# Nanobody mutations against a Paenibacillus DNA ligase family protein

The target is an ATP-dependent DNA ligase family profile domain-containing protein from an unclassified Paenibacillus.

Target sequence: MAPRTSPVIPTGPEWGYQIKWDGVRTLVRLDGNGGVEIFSKRVVPRNDRFPEIVELLSPLRIGACVLDGEIAYFDGKRPNFQRVLVGVNRKKFDDNLIFVAFDMLYDDGEDIRQLPFKDRFAKLAERLPVKTPRLFVTDLMHDGPALWEWVNTREWEGIISKRLDSPYV

Starting nanobody, numbered sequentially along the chain: QVQLQESGGGLVQAGGSLRLSCAASGITIDEAVLAWYRQTPGKQRERIAIINANGNTKYVDSVKGRFTISRDDAKNTMYLQMNSLIPEDTAVYYCNLLELIGGSMLDFWGRGTQVTVSS

Structure prediction before any mutation:
């Protein structure tokens, strides 16, 4: 088997970079009053699969919004995709299931998917300022090769390069 | 409260050498990615050297063979040895630390140290 090569990372002021969290892509609708709906990327309801995340998000009072993010299993050292997939028959919530937000699609009912990514991300960061080990907005970094060195040394999944002026796709 | 403090800058004649130091407090550097950037007036900061937690280094072409980044994790300090300096190396030099803290990937920056290379 041939060894893996380093990815080609686009550079320039038009790019931003985020950690690629290794988990399950998740859409979250918050109604502003403690109602939480979790969906797959294909908008399939998932509340019954991730009750720990529903409980994590239900205390939020940040107004109505739709978030794009990742449910990951993270013990402080490395994301573990297989442990995200462990079944829902556990009698005990697992404190290592986390939600990492990286985009916002609706702001108080307004569809903002056509805004530039930098503006959607700024709105996300303003809307969800709380940072805990289990709930945070992943950072938007400006040196992709440096971020890659960090994830690669730890054998994490990788990074995502995003044009700052792009609409949501 | 993470702090980075650069030292070792100053005025030097072309062909000379300087060693920059960056001391970190409030965080251990042993798992971080460390870098040196420089900036001239009116331009964006440029990363010129990077060293990962395993000690592997990369440089931009303009400094390869002349500059050496190193880290001393026991002293919580990184260095930039700058040899064969030319006037084009005149800039403010910044140290940078990239680390995951509490689920957040954070950049920490020093205040910068001026390096001036006279012709």
């Amino acid at each position: 088997m041939a060894p893996r090569t380093s990815p080609v990372i686009p550079t320039g002021p038009e790019w931003g970079y985020q950690i690629k969290w290794d988990g399950v892509r998740t859409l979250v609708r918050l109604d502003g009053n403690g109602g939480v709906e979790i969906f797959s990327k294909r908008v399939v309801p998932r509340n019954d699969r991730f009750p720990e995340i529903v409980e994590l998000l239900s205390p939020l009072r940040i107004g109505a919004c739709v978030l794009d993010g990742e449910i990951a299993y993270f013990d402080g050292k490395r994301p573990n995709f297989q442990r995200v997939l462990v079944g829902v028959n556990r009698k005990k919530f697992d404190d290592n299931l986390i939600f990492v937000a990286f985009d916002m699609l609706y702001d108080d009912g307004e569809d903002i998917r056509q805004l530039p990514f930098k503006d959607r991300f700024a709105k996300l960061a303003e809307r969800l300022p709380v940072k805990t080990p289990r709930l945070f907005v992943t950072d938007l970094m400006h040196d992709g090769p440096a971020l890659w060195e960090w994830v690669n040394t730890r054998e994490w999944e990788g990074i995502i390069s995003k044009r700052l002026d792009s609409p949501y796709v | 409260q993470v702090q980075l403090q650069e030292s070792g800058g100053g005025l030097v004649q072309a062909g000379g050498s300087l060693r920059l130091s960056c001391a970190a407090s409030g965080i251990t550097i042993d798992e971080a990615v460390l870098a040196w950037y420089r900036q001239t007036p009116g331009k964006q900061r440029e990363r010129i050297a990077i060293i990962n937690a395993n000690g592997n280094t990369k440089y931009v072409d303009s400094v390869k063979g002349r500059f050496t980044i190193s880290r001393d994790d026991a002293k919580n300090t990184m260095y930039l040895q700058m040899n064969s300096l030319i006037p084009e190396d005149t800039a403010v030099y910044y140290c940078n630390l990239l680390e995951l803290i509490g689920g957040s990937m954070l950049d920490f920056w020093g205040r910068g140290t001026q390096v001036t290379v006279s012709s």

All structures and outcomes here are computed predictions, not assay measurements.

## Trial 1

Q: What do I50D, G102F and M105L do to the starting nanobody?

A: Predicted affinity is far lower. Originally, I50 in CDR2 rests against target A146 and E149, M105 in CDR3 lies on target M141, L147 and W150, and G102 has no steady partner. The mutant has no reliable pose. An aspartate near E149 could be repelled, but no mutation can be blamed individually.

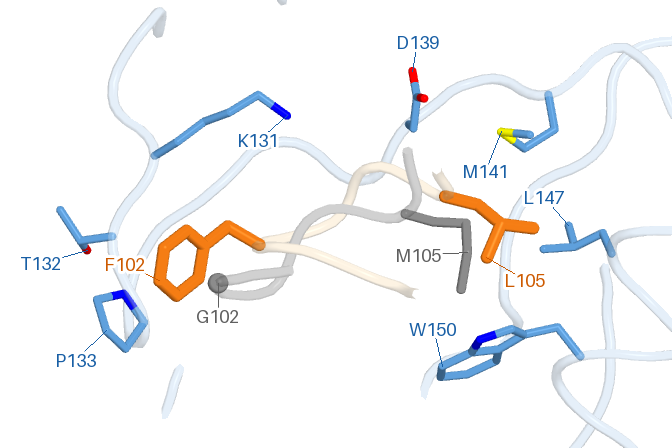
M105L and G102F near target K131, D139, M141 and W150, with old side chains gray, new ones orange and target residues blue. Each close-up shows one of several predicted models, with close polar atoms joined by dashes; the discussion ignores those that don't recur across predictions.

## Trial 2

Q: How do L98K, L100V and M105L fare together?

A: The design ranks far worse, so the start remains the running best. These CDR3 positions supply hydrophobic contacts: L98 with target A146, L100 with target W150 and W156, and M105 with the patch around target L147. Adding charge and shortening side chains may spoil that fit, though the mutant's placement is too uncertain to tell.

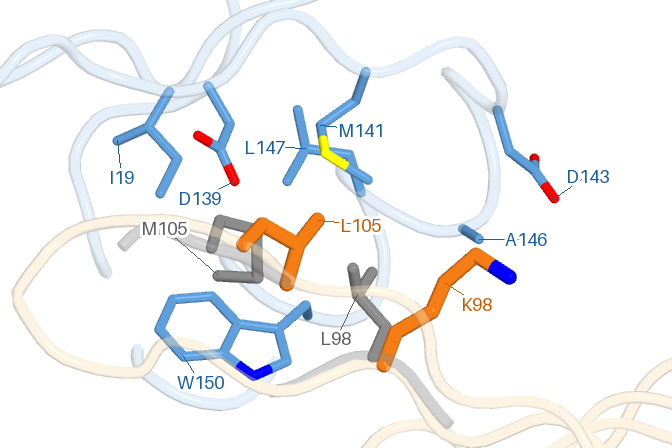
M105L and L98K with target M141, A146, L147 and W150.

## Trial 3

Q: What happens with D107F alone?

A: Predicted affinity is about the same, and the mutation is set aside. D107 in CDR3 only grazes target M141, whereas phenylalanine lies against M141 and A146, and binder L98 gains contact with target W150. The ring suits these nonpolar neighbors, yet the added contact brings no clear benefit.

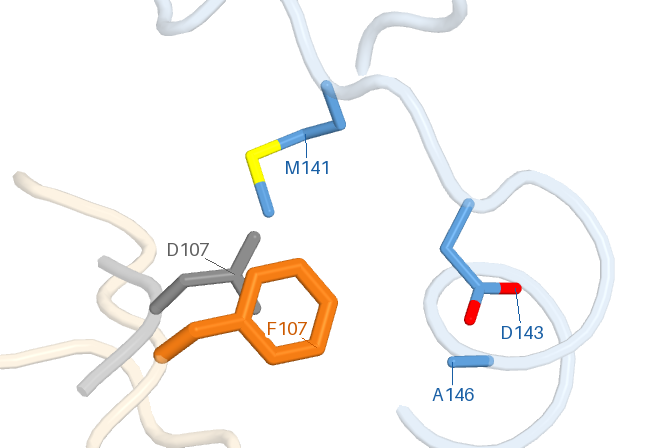
D107F beside target M141, D143 and A146.

## Trial 4

Q: What is the effect of K58Y?

A: The ranking hardly moves, so lysine stays. In CDR2, K58 forms a salt bridge with target E149. Tyrosine leans against that glutamate instead, while binder I50 picks up target P145. The new packing may offset the lost charge pair.

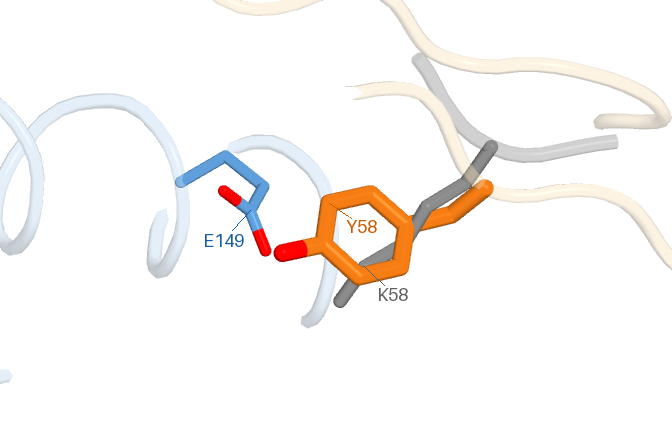
K58Y next to target E149.

## Trial 5

Q: How does L100M compare with the running best?

A: It ranks better and becomes the running best. Both leucine and methionine sit against target W150 and W156, so the contact partners do not explain the gain. The flexible, unbranched methionine may fit the aromatic rings more comfortably.

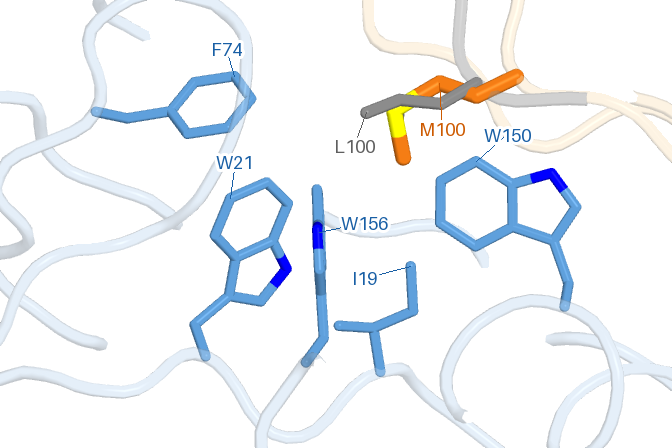
L100M among target W21, F74, W150 and W156.

## Trial 6

Q: What does M105F do?

A: Predicted affinity is lower, and M105 is retained. Methionine contacts target D139, M141, L147 and W150, with a backbone hydrogen bond to D139. Phenylalanine keeps all of this and also reaches target I19. The loss has no obvious cause in the contacts, though a rigid ring may fit this space less well.

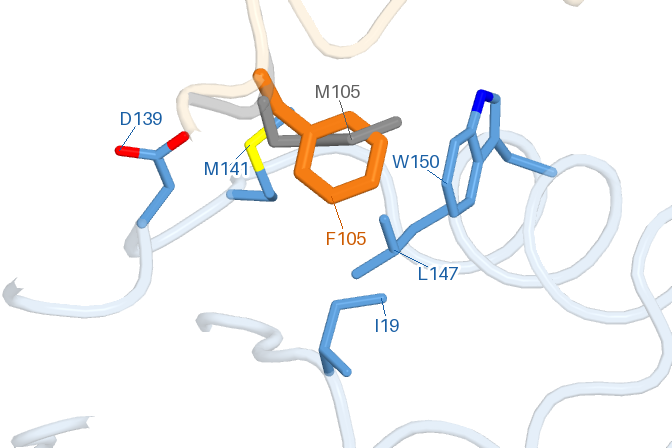
M105F with target I19, D139, M141, L147 and W150.

## Trial 7

Q: What comes of combining N54R, G55S and D107F?

A: Predicted affinity is higher, and all three mutations join L100M in the running best. In CDR2, N54 simply rests on target T153. Arginine keeps that contact, hydrogen bonds to the T153 backbone and forms a salt bridge with target E155. Position 55 has no steady partner before or after. F107 again covers target M141 and A146, and binder L98 again reaches target W150.

D107F alone made little difference earlier, so R54 is a plausible contributor, but its effect is not isolated.

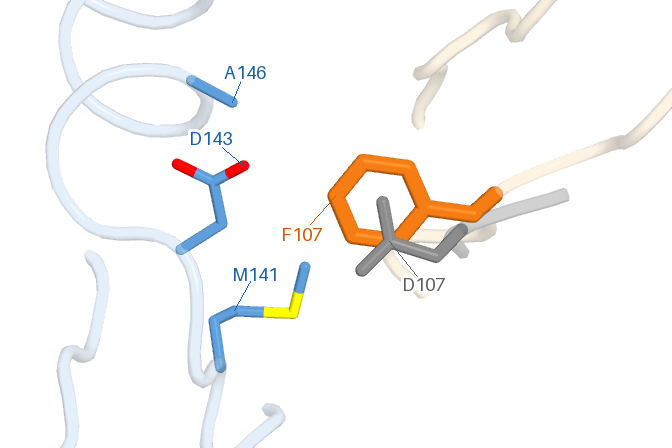
D107F with target M141, D143 and A146.

## Trial 8

Q: What follows from G102D?

A: The design ranks about level with the running best, which stands. G102 in CDR3 only brushes target K131. Aspartate could in principle pair with that lysine, but it finds no lasting contact with the target.

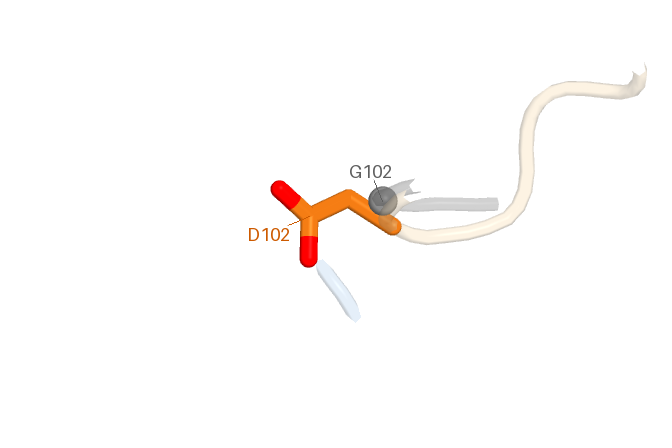
G102D, with no target residue close enough to be drawn.

## Trial 9

Q: How does the design respond to R54K, K58R and L98F?

A: It ranks worse, and none is kept. K54 preserves the salt bridge with target E155 but loses the hydrogen bond to the target T153 backbone. R58 still pairs with target E149 but gives up the hydrogen bond K58 makes to target S6. F98 adds target M141 and L147 to leucine's partners, A146 and W150. Either the lost bonds or crowding by the ring could be responsible.

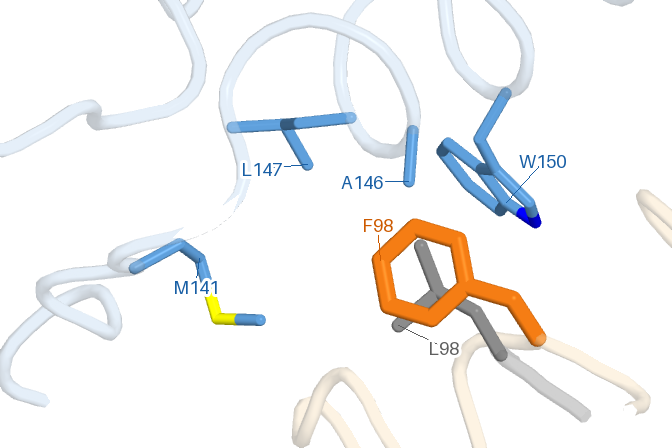
L98F with target M141, A146, L147 and W150.

## Trial 10

Q: What does N52R change?

A: Predicted affinity is much lower, so asparagine stays. N52 in CDR2 hydrogen bonds to target E149 and nestles against both E149 and T153. Arginine makes a salt bridge with E149 but loses T153. Its neighbors suffer too: binder I50 leaves target A146, binder A53 leaves T153, and R54 loses its hydrogen bond to the T153 backbone. The long side chain probably disturbs how CDR2 sits on this helix.

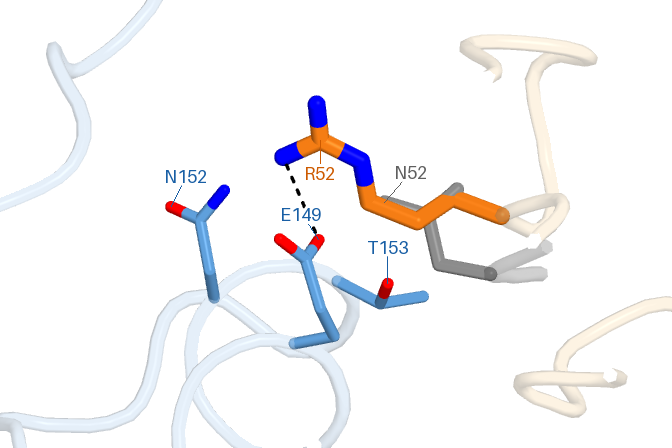
N52R near target E149, N152 and T153.

## Trial 11

Q: Where do R54Y, L98I and F107I leave the design?

A: Far worse in rank, and all are discarded. Tyrosine cannot reproduce the salt bridge from R54 to target E155. The isoleucines reshape side chains that meet target A146 and W150 (L98) and target M141 and A146 (F107). With no dependable pose for the mutant, the cause remains open.

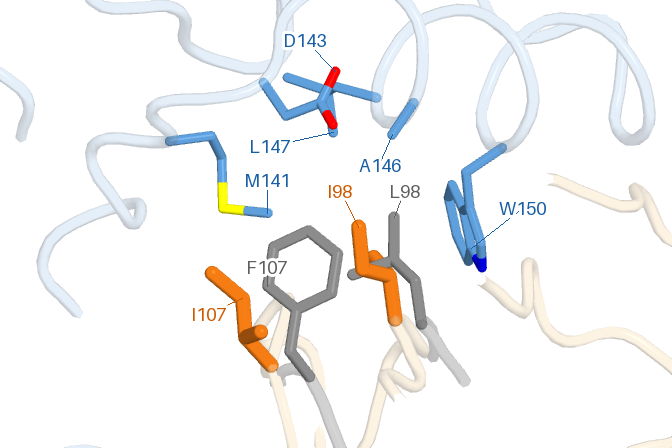
L98I and F107I with target M141, A146, L147 and W150.

## Trial 12

Q: What is the result of N52T?

A: The design ranks far worse, and N52 remains. Threonine still touches target E149 but loses the hydrogen bond, and neither it nor binder A53 holds on to target T153. Taken with N52R, this suggests that the site needs both the reach and the hydrogen bonding of asparagine.

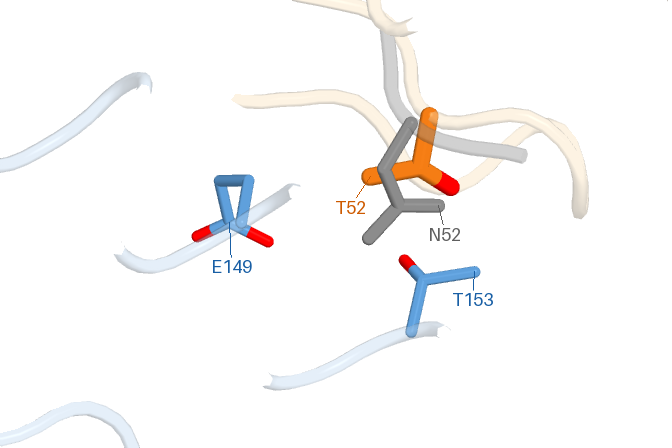
N52T beside target E149 and T153.

## Trial 13

Q: How does S104D fare?

A: Predicted affinity is lower, so serine is kept. S104 in CDR3 makes only glancing contact with target K131 and D139. Aspartate gains a salt bridge with K131 but also places negative charge near D139. That repulsion may outweigh the attraction.

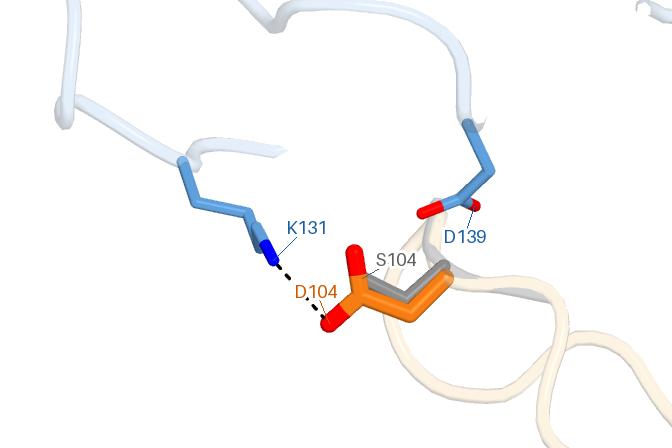
S104D with target K131 and D139.

## Trial 14

Q: What happens with L98T alone?

A: It ranks far below the running best and is dropped. Leucine lies against target A146 and W150, while the smaller, more polar threonine scarcely reaches W150. Binder M105 also loses target I19, and F107 loses target A146, although framework R47 gains target P145. L98 therefore seems to support the surrounding CDR3 packing.

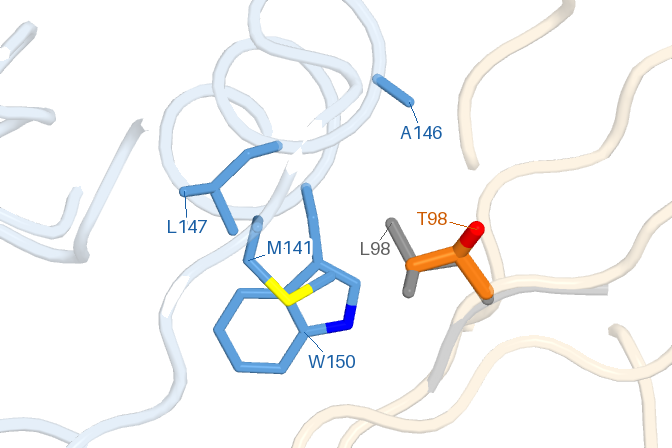
L98T with target M141, A146, L147 and W150.

## Trial 15

Q: What does G103M do?

A: Predicted affinity is far higher, and the mutation is kept. G103 in CDR3 only skims target K131, F136 and D139. Methionine extends onto target F74 and F136, probably covering aromatic surface that glycine, lacking a side chain, leaves unused.

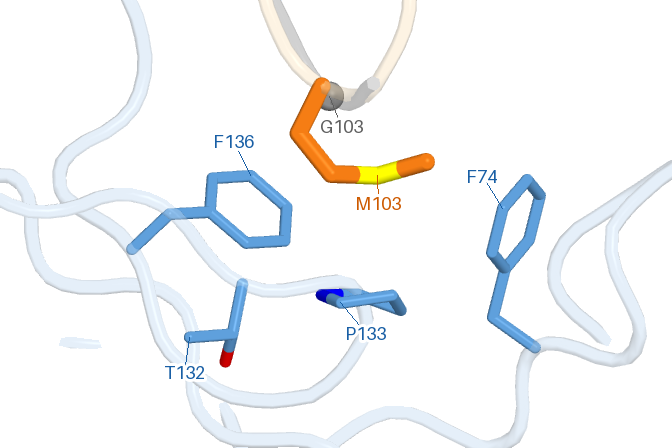
G103M near target F74, T132, P133 and F136.

## The final design

The best design overall carries N54R, G55S, L100M, G103M and D107F. It ranks far better than the start, with a confidently predicted interface.

Final sequence: QVQLQESGGGLVQAGGSLRLSCAASGITIDEAVLAWYRQTPGKQRERIAIINARSNTKYVDSVKGRFTISRDDAKNTMYLQMNSLIPEDTAVYYCNLLEMIGMSMLFFWGRGTQVTVSS

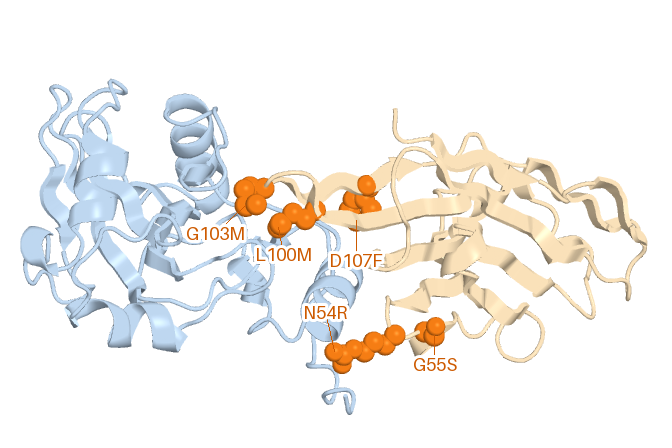
The final complex, with the target pale blue, the binder pale orange and side chains that differ from the start as orange spheres.

## What this target wants from a binder

The predictions favor a hydrophobic CDR3 around target W150. Leucine is preferred at binder position 98, against target A146 and W150. Flexible methionines suit position 100 (target W21, W150 and W156), position 103 (target F74 and F136) and position 105 (target I19, M141, L147 and W150).

Alongside this patch, they favor polar partners, especially N52 hydrogen bonded to target E149. R54 paired with target E155 belongs to a favorable combination, and K58 pairs with E149, though tyrosine there ranks similarly. Binder E31 and E99 with target R154, and R47 with target D143, also form salt bridges but are never varied.

The predictions argue against arginine or threonine at 52, threonine at 98, phenylalanine at 105 and aspartate at 104. An added salt bridge or extra packing does not by itself raise predicted affinity, and appears most useful when it leaves neighboring contacts intact and keeps like charges apart.